Engineer: The site on this bAvd-like domain-containing protein mixes greasy aromatic and aliphatic side chains with many arginines. How does a binder cover such a surface while accommodating its charge?

The target sequence is: MNESPVFTRTYDLLLWLIPQVQGFPRAYRFSLSERIQNIALDFQDQLIAAGKSRASQRQTHLRQADVRLEQLRLWMRFARDQKLISVPQYEHFARMVTETGNCLGGWIKDEMGSK

The starting minibinder, 94 residues long, is: QNLSEEELQRLFNIIFNIVDDILELLAEGDKSSSEIKNEIIKKYEKKMDKKTKKFELDFFIDHLLEPMEESSSSDESIVKVLASFFKALKSNSS

Modelled complex:
């Protein structure tokens, strides 16, 4: 199977992201860090579910994935603002999310055309 | 009164849940600001214990919803609102 780029980019994002947020100070581990990790894993879960679904169920999973990506952007920006990640780390994150989001956006657009 | 570290962590998680729920409801696009606010208050007011009832949930939601709906690029405003509440809650825990 030629794998859609969104799955590969998501795996690479998770491989990079999870260790970064696991390194947050103790005060943030059971609140912000855990939240970011769960959102990132839910994003992947929604993409997997979309791949195994059709029609309106697929569109629902893709919309949920899109929301998870938006939530992830917000919390990582908040983490940068709280100095939990550096500006260069945030910029690397932002590049990966932009590339992943472009792939997701293309998939959503394709599903709108297929009905 | 001052919040314990555990009470503070619980309140932060409630705040973070509210933000995530509002983003999801806005993405669905079928509810007004008033409907979203009422749904969030209904869901979360029962999770506020007596020590955290002084947290003005209604006021917090209003301060989040306005920038989330008005601007196409309001993430910095949302982050500033969160940082202000986060700092205020931390000072109450000392």
């Amino acid at each position: 199977m030629n794998e859609s780029p969104v799955f590969t980019r998501t795996y690479d994002l998770l491989l990079w992201l999870i260790p970064q947020v696991q390194g947050f100070p103790r005060a943030y581990r059971f609140s912000l860090s855990e939240r970011i990790q769960n959102i990132a894993l839910d994003f992947q879960d929604q993409l997997i579910a979309a791949g195994k679904s059709r029609a309106s169920q697929r569109q629902t999973h893709l919309r949920q994935a899109d929301v998870r990506l938006e939530q992830l952007r917000l919390w990582m920006r908040f983490a940068r603002d709280q100095k939990l990640i550096s500006v260069p780390q945030y910029e690397h994150f932002a590049r990966m999310v932009t590339e992943t989001g472009n792939c997701l956006g293309g998939w959503i657009k394709d599903e709108m055309g297929s009905k | 009164q001052n919040l314990s570290e555990e009470e503070l962590q619980r309140l932060f998680n409630i705040i973070f849940n509210i933000v995530d729920d509002i983003l999801e409801l806005l993405a669905e696009g079928d509810k007004s600001s008033s409907e979203i606010k009422n749904e969030i208050i209904k869901k979360y007011e029962k999770k506020m214990d007596k020590k955290t009832k002084k947290f003005e949930l209604d006021f917090f939601i209003d301060h989040l919803l306005e920038p989330m709906e008005e601007s196409s690029s309001s993430d910095e405003s949302i982050v500033k609102v969160l940082a202000s509440f986060f700092k205020a809650l931390k000072s109450n825990s000392s």

Analyst: It approaches with helices 1 and 4. All structures and outcomes here are computed, not measured. Each round is compared with the parent sequence, the best design so far.

Engineer: Does E24D compromise binding relative to the parent sequence?

Analyst: Yes, predicted binding suffers. On binder helix 1, Glu24 hydrogen-bonds to target Gln64, rests against Val67 and forms a salt bridge with Arg68. Aspartate, one carbon shorter, keeps only the bridge, so charge alone seems insufficient.

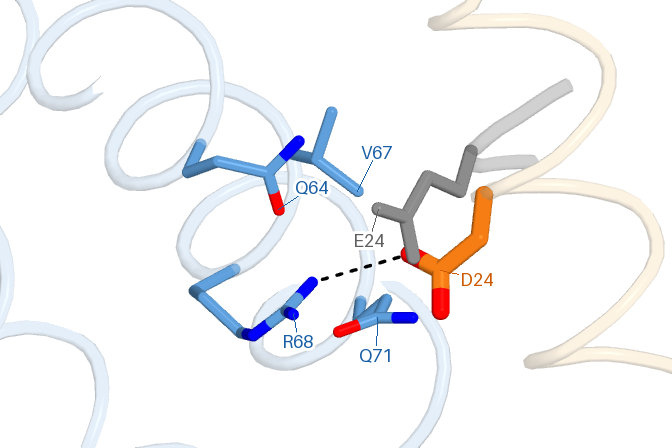
E24D near target Gln64, Val67 and Arg68, with the old side chain gray, the new one orange and target residues blue. Each close-up shows one of several predicted models, with close polar atoms joined by dashes; a bond that most other predictions lack is treated as absent in the text.

Engineer: In which direction does E76S push binding?

Analyst: Downward, in the prediction. Glu76, on binder helix 4, lies against target Arg77 and pairs with the charges of Arg77 and Arg80. Small, neutral serine only grazes Arg77, and the lost salt bridges probably explain the decline.

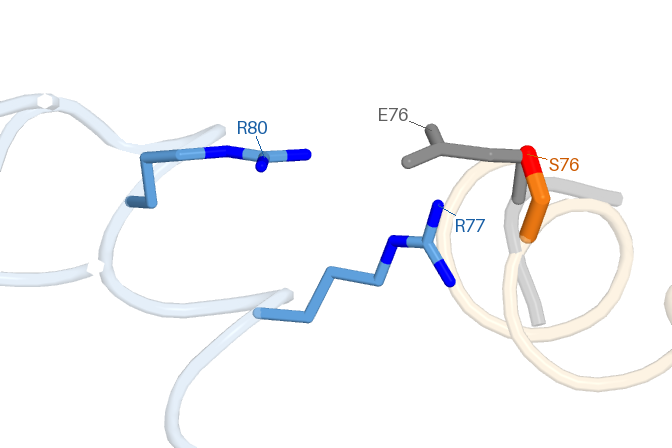
E76S beside target Arg77 and Arg80.

Engineer: Pick the word for the N17R/F86M variant's binding: stronger or weaker?

Analyst: Neither; it is modelled as about equal. Binder Asn17 hydrogen-bonds to target Arg35, whereas arginine puts a like charge nearby. Binder Phe86 has no stable target contact, while methionine reaches target Phe78. The effects might cancel or both be small, and neither mutation is kept.

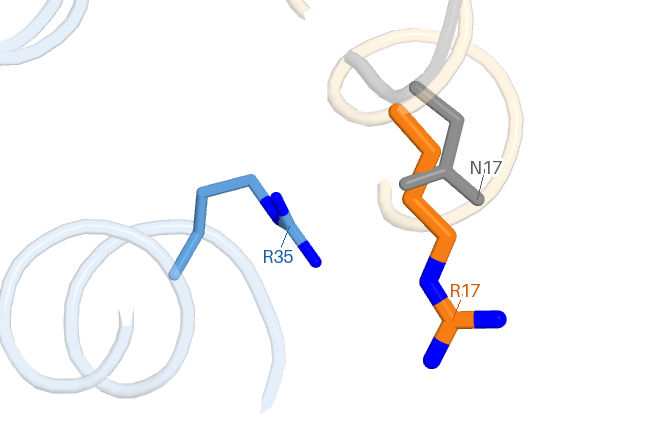
N17R beside target Arg35.

Engineer: Predict the consequence of E24G for target engagement.

Analyst: Weaker engagement is expected. With no side chain, glycine gives up the polar bonds to target Gln64 and Arg68 and scarcely meets Val67. It may also loosen the binder's helix.

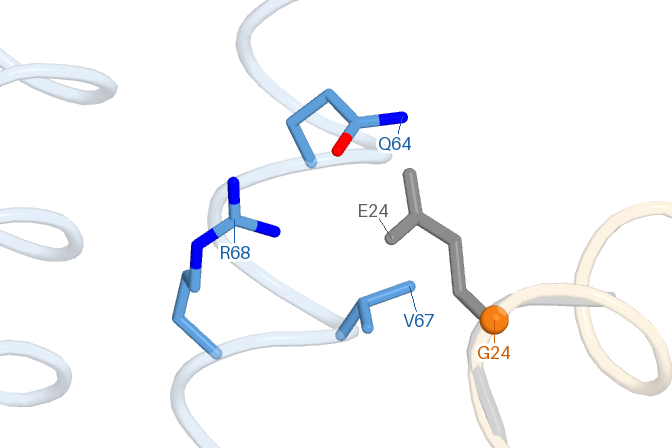
E24G with target Gln64, Val67 and Arg68.

Engineer: Does N17S compromise binding?

Analyst: No, it matches the parent sequence in the prediction. Serine's hydroxyl preserves the hydrogen bond to target Arg35, apparently substituting for the amide. With nothing gained, the binder keeps Asn17.

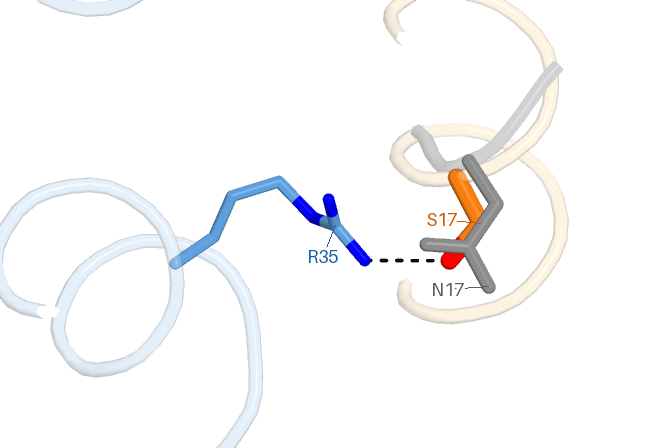
N17S next to target Arg35.

Engineer: In which direction does V19I/L82F push binding?

Analyst: Steeply downward, by prediction. Binder Val19 sits against target Trp75, and binder Leu82 against both Trp75 and Phe78. The variant cannot be placed reliably, so its contacts are unknown. Both replacements are larger and may crowd this aromatic patch, but neither can be blamed alone.

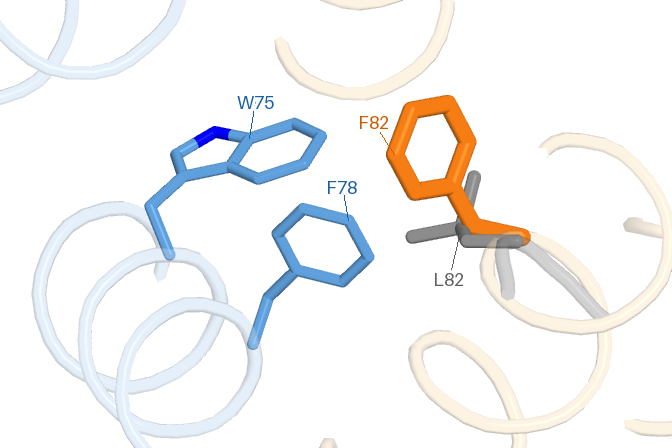
L82F with target Trp75 and Phe78.

Engineer: Is the D20T variant's binding stronger or weaker?

Analyst: Far weaker, as modelled. Asp20 on binder helix 1 forms a salt bridge with target Arg35, and both nestles against and hydrogen-bonds with Gln71 and Trp75. Threonine yields no trustworthy arrangement of the complex. Neutral and branched, it presumably cannot replace a carboxylate linking these target helices.

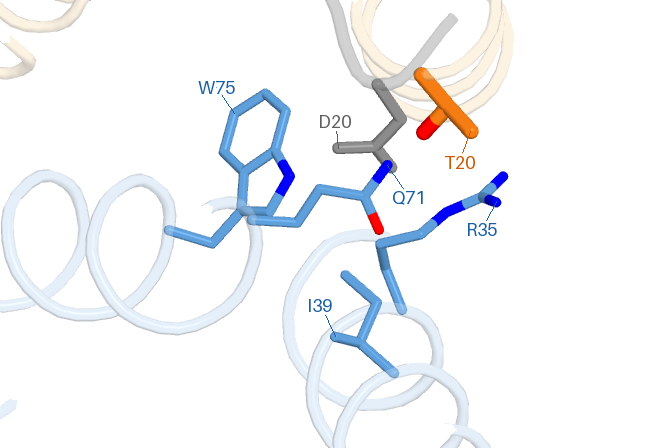
D20T among target Arg35, Ile39, Gln71 and Trp75.

Engineer: Predict the consequence of F86L for target engagement.

Analyst: Stronger engagement is expected, and F86L joins the parent sequence. Where phenylalanine makes no lasting contact from helix 4, leucine settles against target Phe78. Binder Asn13 also gains a backbone hydrogen bond with target Arg35. The smaller hydrophobic group may fit more easily than a rigid ring.

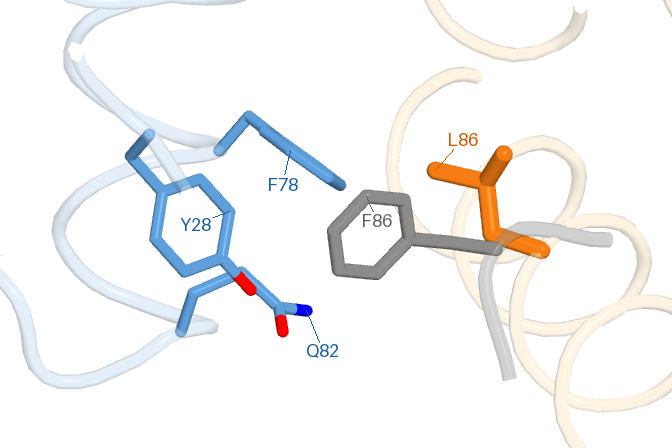
F86L near target Tyr28, Phe78 and Gln82.

Engineer: Does F16H compromise binding relative to that parent sequence?

Analyst: Yes, severely, in the prediction. Phe16 on binder helix 1 touches target Ser31, Arg35, Trp75 and Phe78. Histidine keeps most of these and adds Leu32, but loses Phe78. Binder Asn13 loses its new bond, and binder Asp20 its packing against target Trp75. A smaller, polar ring probably suits this greasy spot poorly.

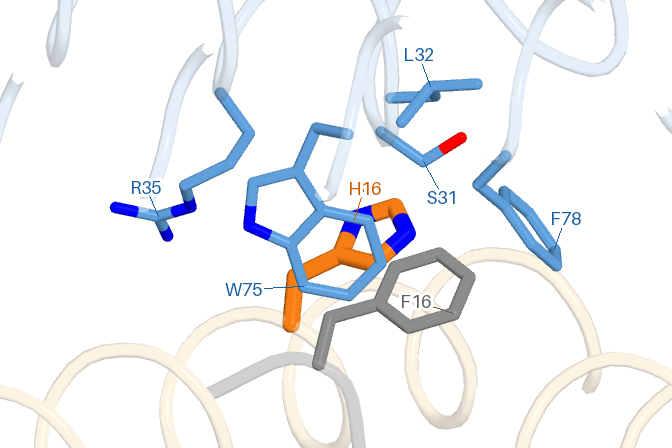
F16H among target Ser31, Leu32, Arg35, Trp75 and Phe78.

Engineer: Which way does N17D/D20I push binding?

Analyst: Sharply downward, with no dependable placement predicted. Both original residues bond to target Arg35. Isoleucine removes the carboxylate at binder position 20, and adding one at 17 does not rescue the design. Given D20T, losing Asp20 is the likelier cause, though this pair cannot establish that.

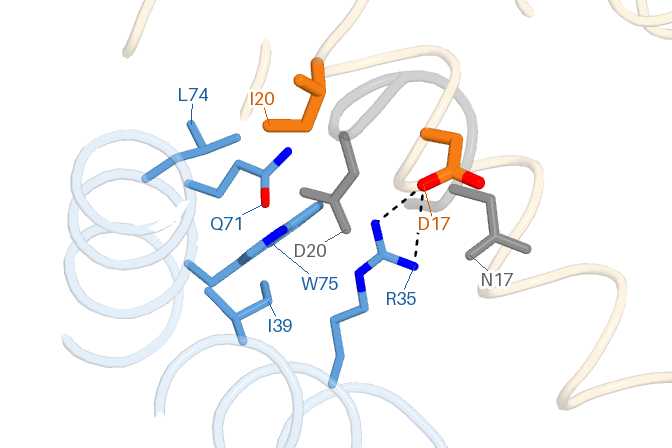
N17D/D20I near target Arg35, Gln71 and Trp75.

Engineer: Pick the word for L82V: stronger or weaker?

Analyst: Stronger, by prediction, so it is carried forward alongside F86L. Leucine touches target Trp75 and Phe78, while valine here touches only Phe78. Over on helix 1, binder Glu5 gains packing and a salt bridge with target Arg26, and binder Gln9 bonds to that arginine's backbone. Less bulk may let the binder settle differently.

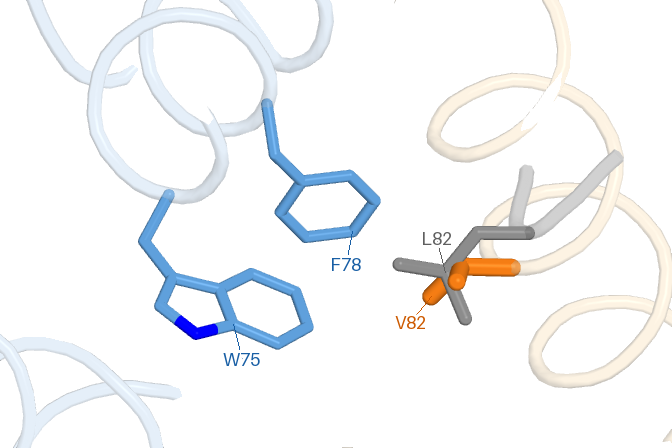
L82V beside target Trp75 and Phe78.

Engineer: Predict the consequence of N17A/D20T for engagement.

Analyst: Much weaker engagement is expected. The mutations remove the amide and carboxylate that hold target Arg35, and no credible bound arrangement emerges. D20T alone does similar damage in an earlier parent sequence, so alanine's share is unknown.

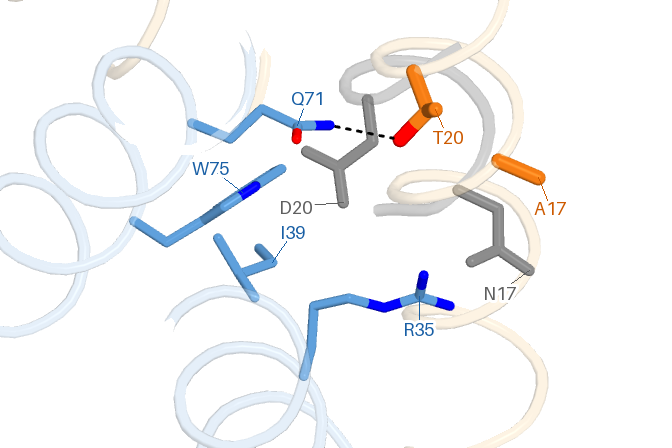
N17A/D20T near target Arg35, Gln71 and Trp75.

Engineer: Does D20G compromise binding?

Analyst: Yes, the predicted loss is large. Glycine abandons target Arg35 and Trp75 and only brushes Gln71. Other contacts go too, including binder Phe16 against target Phe78. Binder Gln9 and Ala27 newly touch target Ser31 and Arg63, respectively, but that apparently cannot replace the aspartate's network.

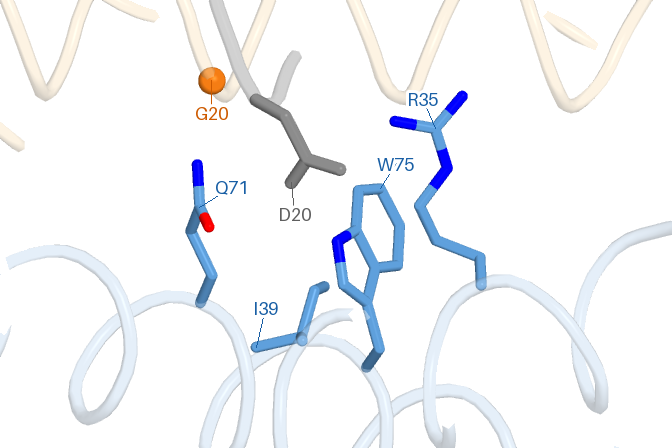
D20G among target Arg35, Ile39, Gln71 and Trp75.

Engineer: In which direction does A27I push binding?

Analyst: Nowhere much; predicted binding stays put. Ala27 on binder helix 1 hardly reaches target Arg63 and Val67, whereas isoleucine lies against Val67 and Glu70. Binder Leu23 gains target Leu74, but binder Glu24 loses its bridge to target Arg68. The trade seems even, and alanine stays.

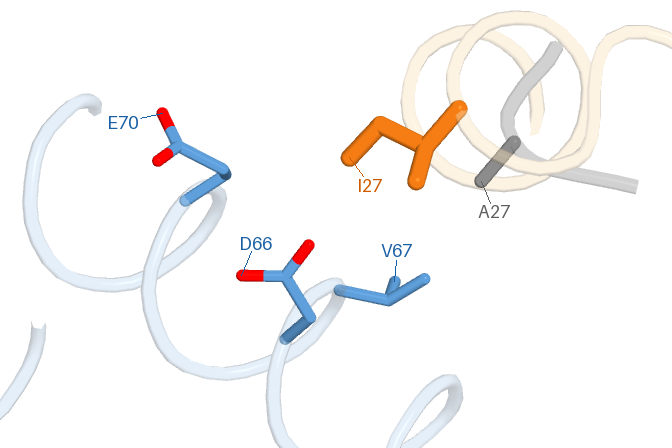
A27I near target Asp66, Val67 and Glu70.

Engineer: Is binding stronger or weaker with Q9Y/N17D?

Analyst: Neither; it is computed as about equal. Binder Gln9 bonds to the backbone of target Arg26 and touches Phe30, while tyrosine leans on target Ala27. Binder Asp17 turns the hydrogen bond with target Arg35 into a salt bridge, but binder Glu5 loses its packing against target Arg26. Gains may offset losses, and neither mutation is retained.

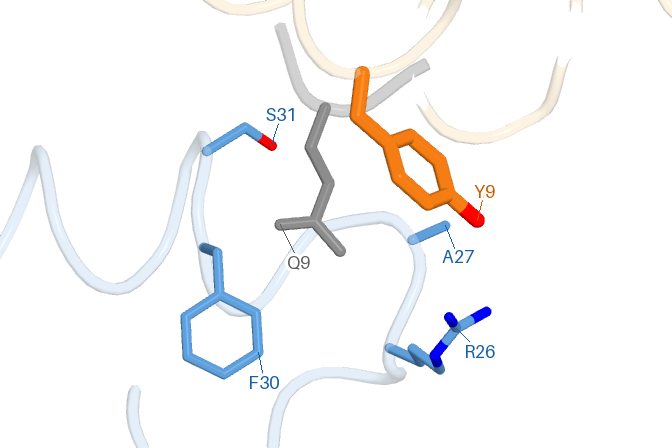
Q9Y with target Arg26, Ala27, Phe30 and Ser31.

Engineer: Predict what E76F does to target engagement.

Analyst: Far weaker engagement is expected. Phenylalanine still lies against target Arg77 but cannot make glutamate's salt bridge. Binder Asp75 loses its packing with target Leu74 and Arg77, and binder Val79 also leaves Leu74, although binder Val19 gains it. Lost charge and added bulk plausibly unseat this part of helix 4.

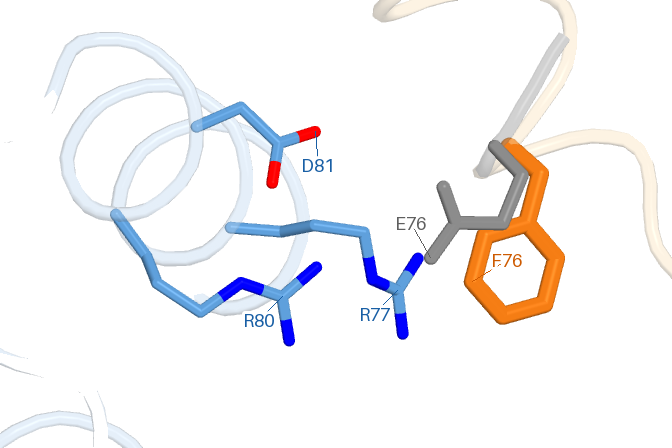
E76F beside target Arg77, Arg80 and Asp81.

Engineer: Does D75E/L86V compromise binding?

Analyst: No, it is a predicted improvement, and both enter the parent sequence. Binder Asp75 touches target Leu74 and Arg77. The longer glutamate also reaches Arg73 and forms salt bridges with both arginines. At binder position 86, valine gives up leucine's packing against target Phe78, only skimming it and Tyr28. Binder Gln9 shifts its hydrogen bond to the backbone of target Phe30, replacing binder Asn13 there. The new bridges are a plausible cause, but neither mutation is tested alone.

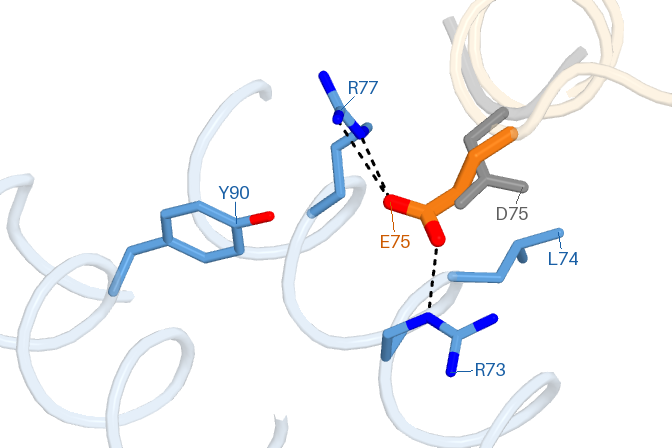
D75E among target Arg73, Leu74, Arg77 and Tyr90.

Engineer: In which direction does E24T push binding?

Analyst: It stays about level in the prediction, so the binder keeps Glu24. Threonine drops the bonds to target Gln64 and Arg68 but hydrogen-bonds to Gln71, while binder Ala27 gains contact with target Val67. Finding a new partner may be why it holds up where aspartate and glycine do not, though the parent sequence also differs.

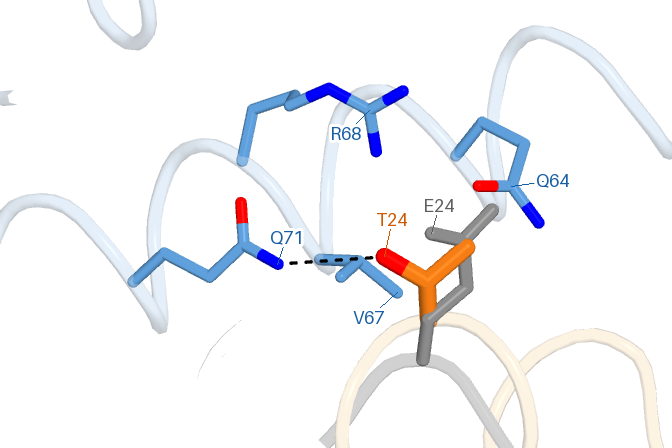
E24T with target Gln64, Val67, Arg68 and Gln71.

Engineer: Which design is best overall?

Analyst: The one carrying D75E/L82V/F86V relative to the start, with position 86 arriving by way of leucine. Its predicted binding is far better than the starting design's, and its interface is modelled with confidence.

Its sequence is: QNLSEEELQRLFNIIFNIVDDILELLAEGDKSSSEIKNEIIKKYEKKMDKKTKKFELDFFIDHLLEPMEESSSSEESIVKVVASFVKALKSNSS

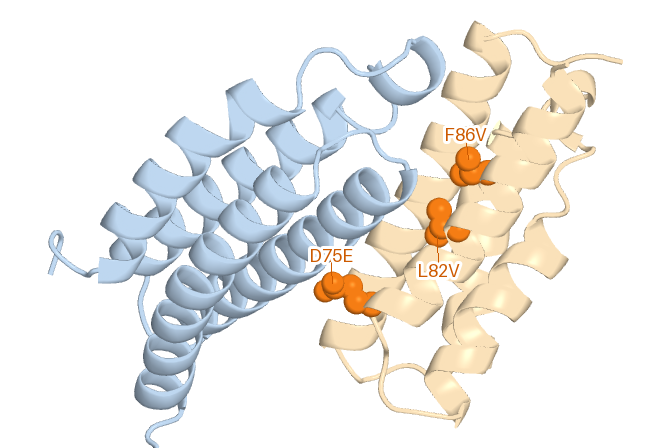
The final complex, with the target pale blue, the binder pale orange and the D75E/L82V/F86V side chains as orange spheres.

Engineer: So what does this target want from a binder?

Analyst: On helix 1, the predictions favor Phe16 against target Trp75 and Phe78, beside Asp20 linking target Arg35, Gln71 and Trp75. Every variant replacing either binder residue fares much worse. Around them, the binder's aliphatic Val19, Ile78, Val79 and Val82 cover the patch formed by target Leu74, Trp75 and Phe78. Modest size is favored on helix 4, with valine over leucine at 82 and a smaller aliphatic group over phenylalanine at 86.

At the edges, they favor binder glutamates facing target arginines: Glu24 toward Arg68, and Glu75 toward Arg73 and Arg77, although Glu75 is only tested alongside Val86. Binder Glu76 also outperforms its neutral replacements, even though it is not among the final design's steady contacts. Binder position 17 appears tolerant, 27 accepts isoleucine, and 24 accepts threonine.

The predictions argue against removing the binder's carboxylate at 20 or 76, putting histidine at 16, shortening 24 to aspartate or glycine, and enlarging 19 and 82 together.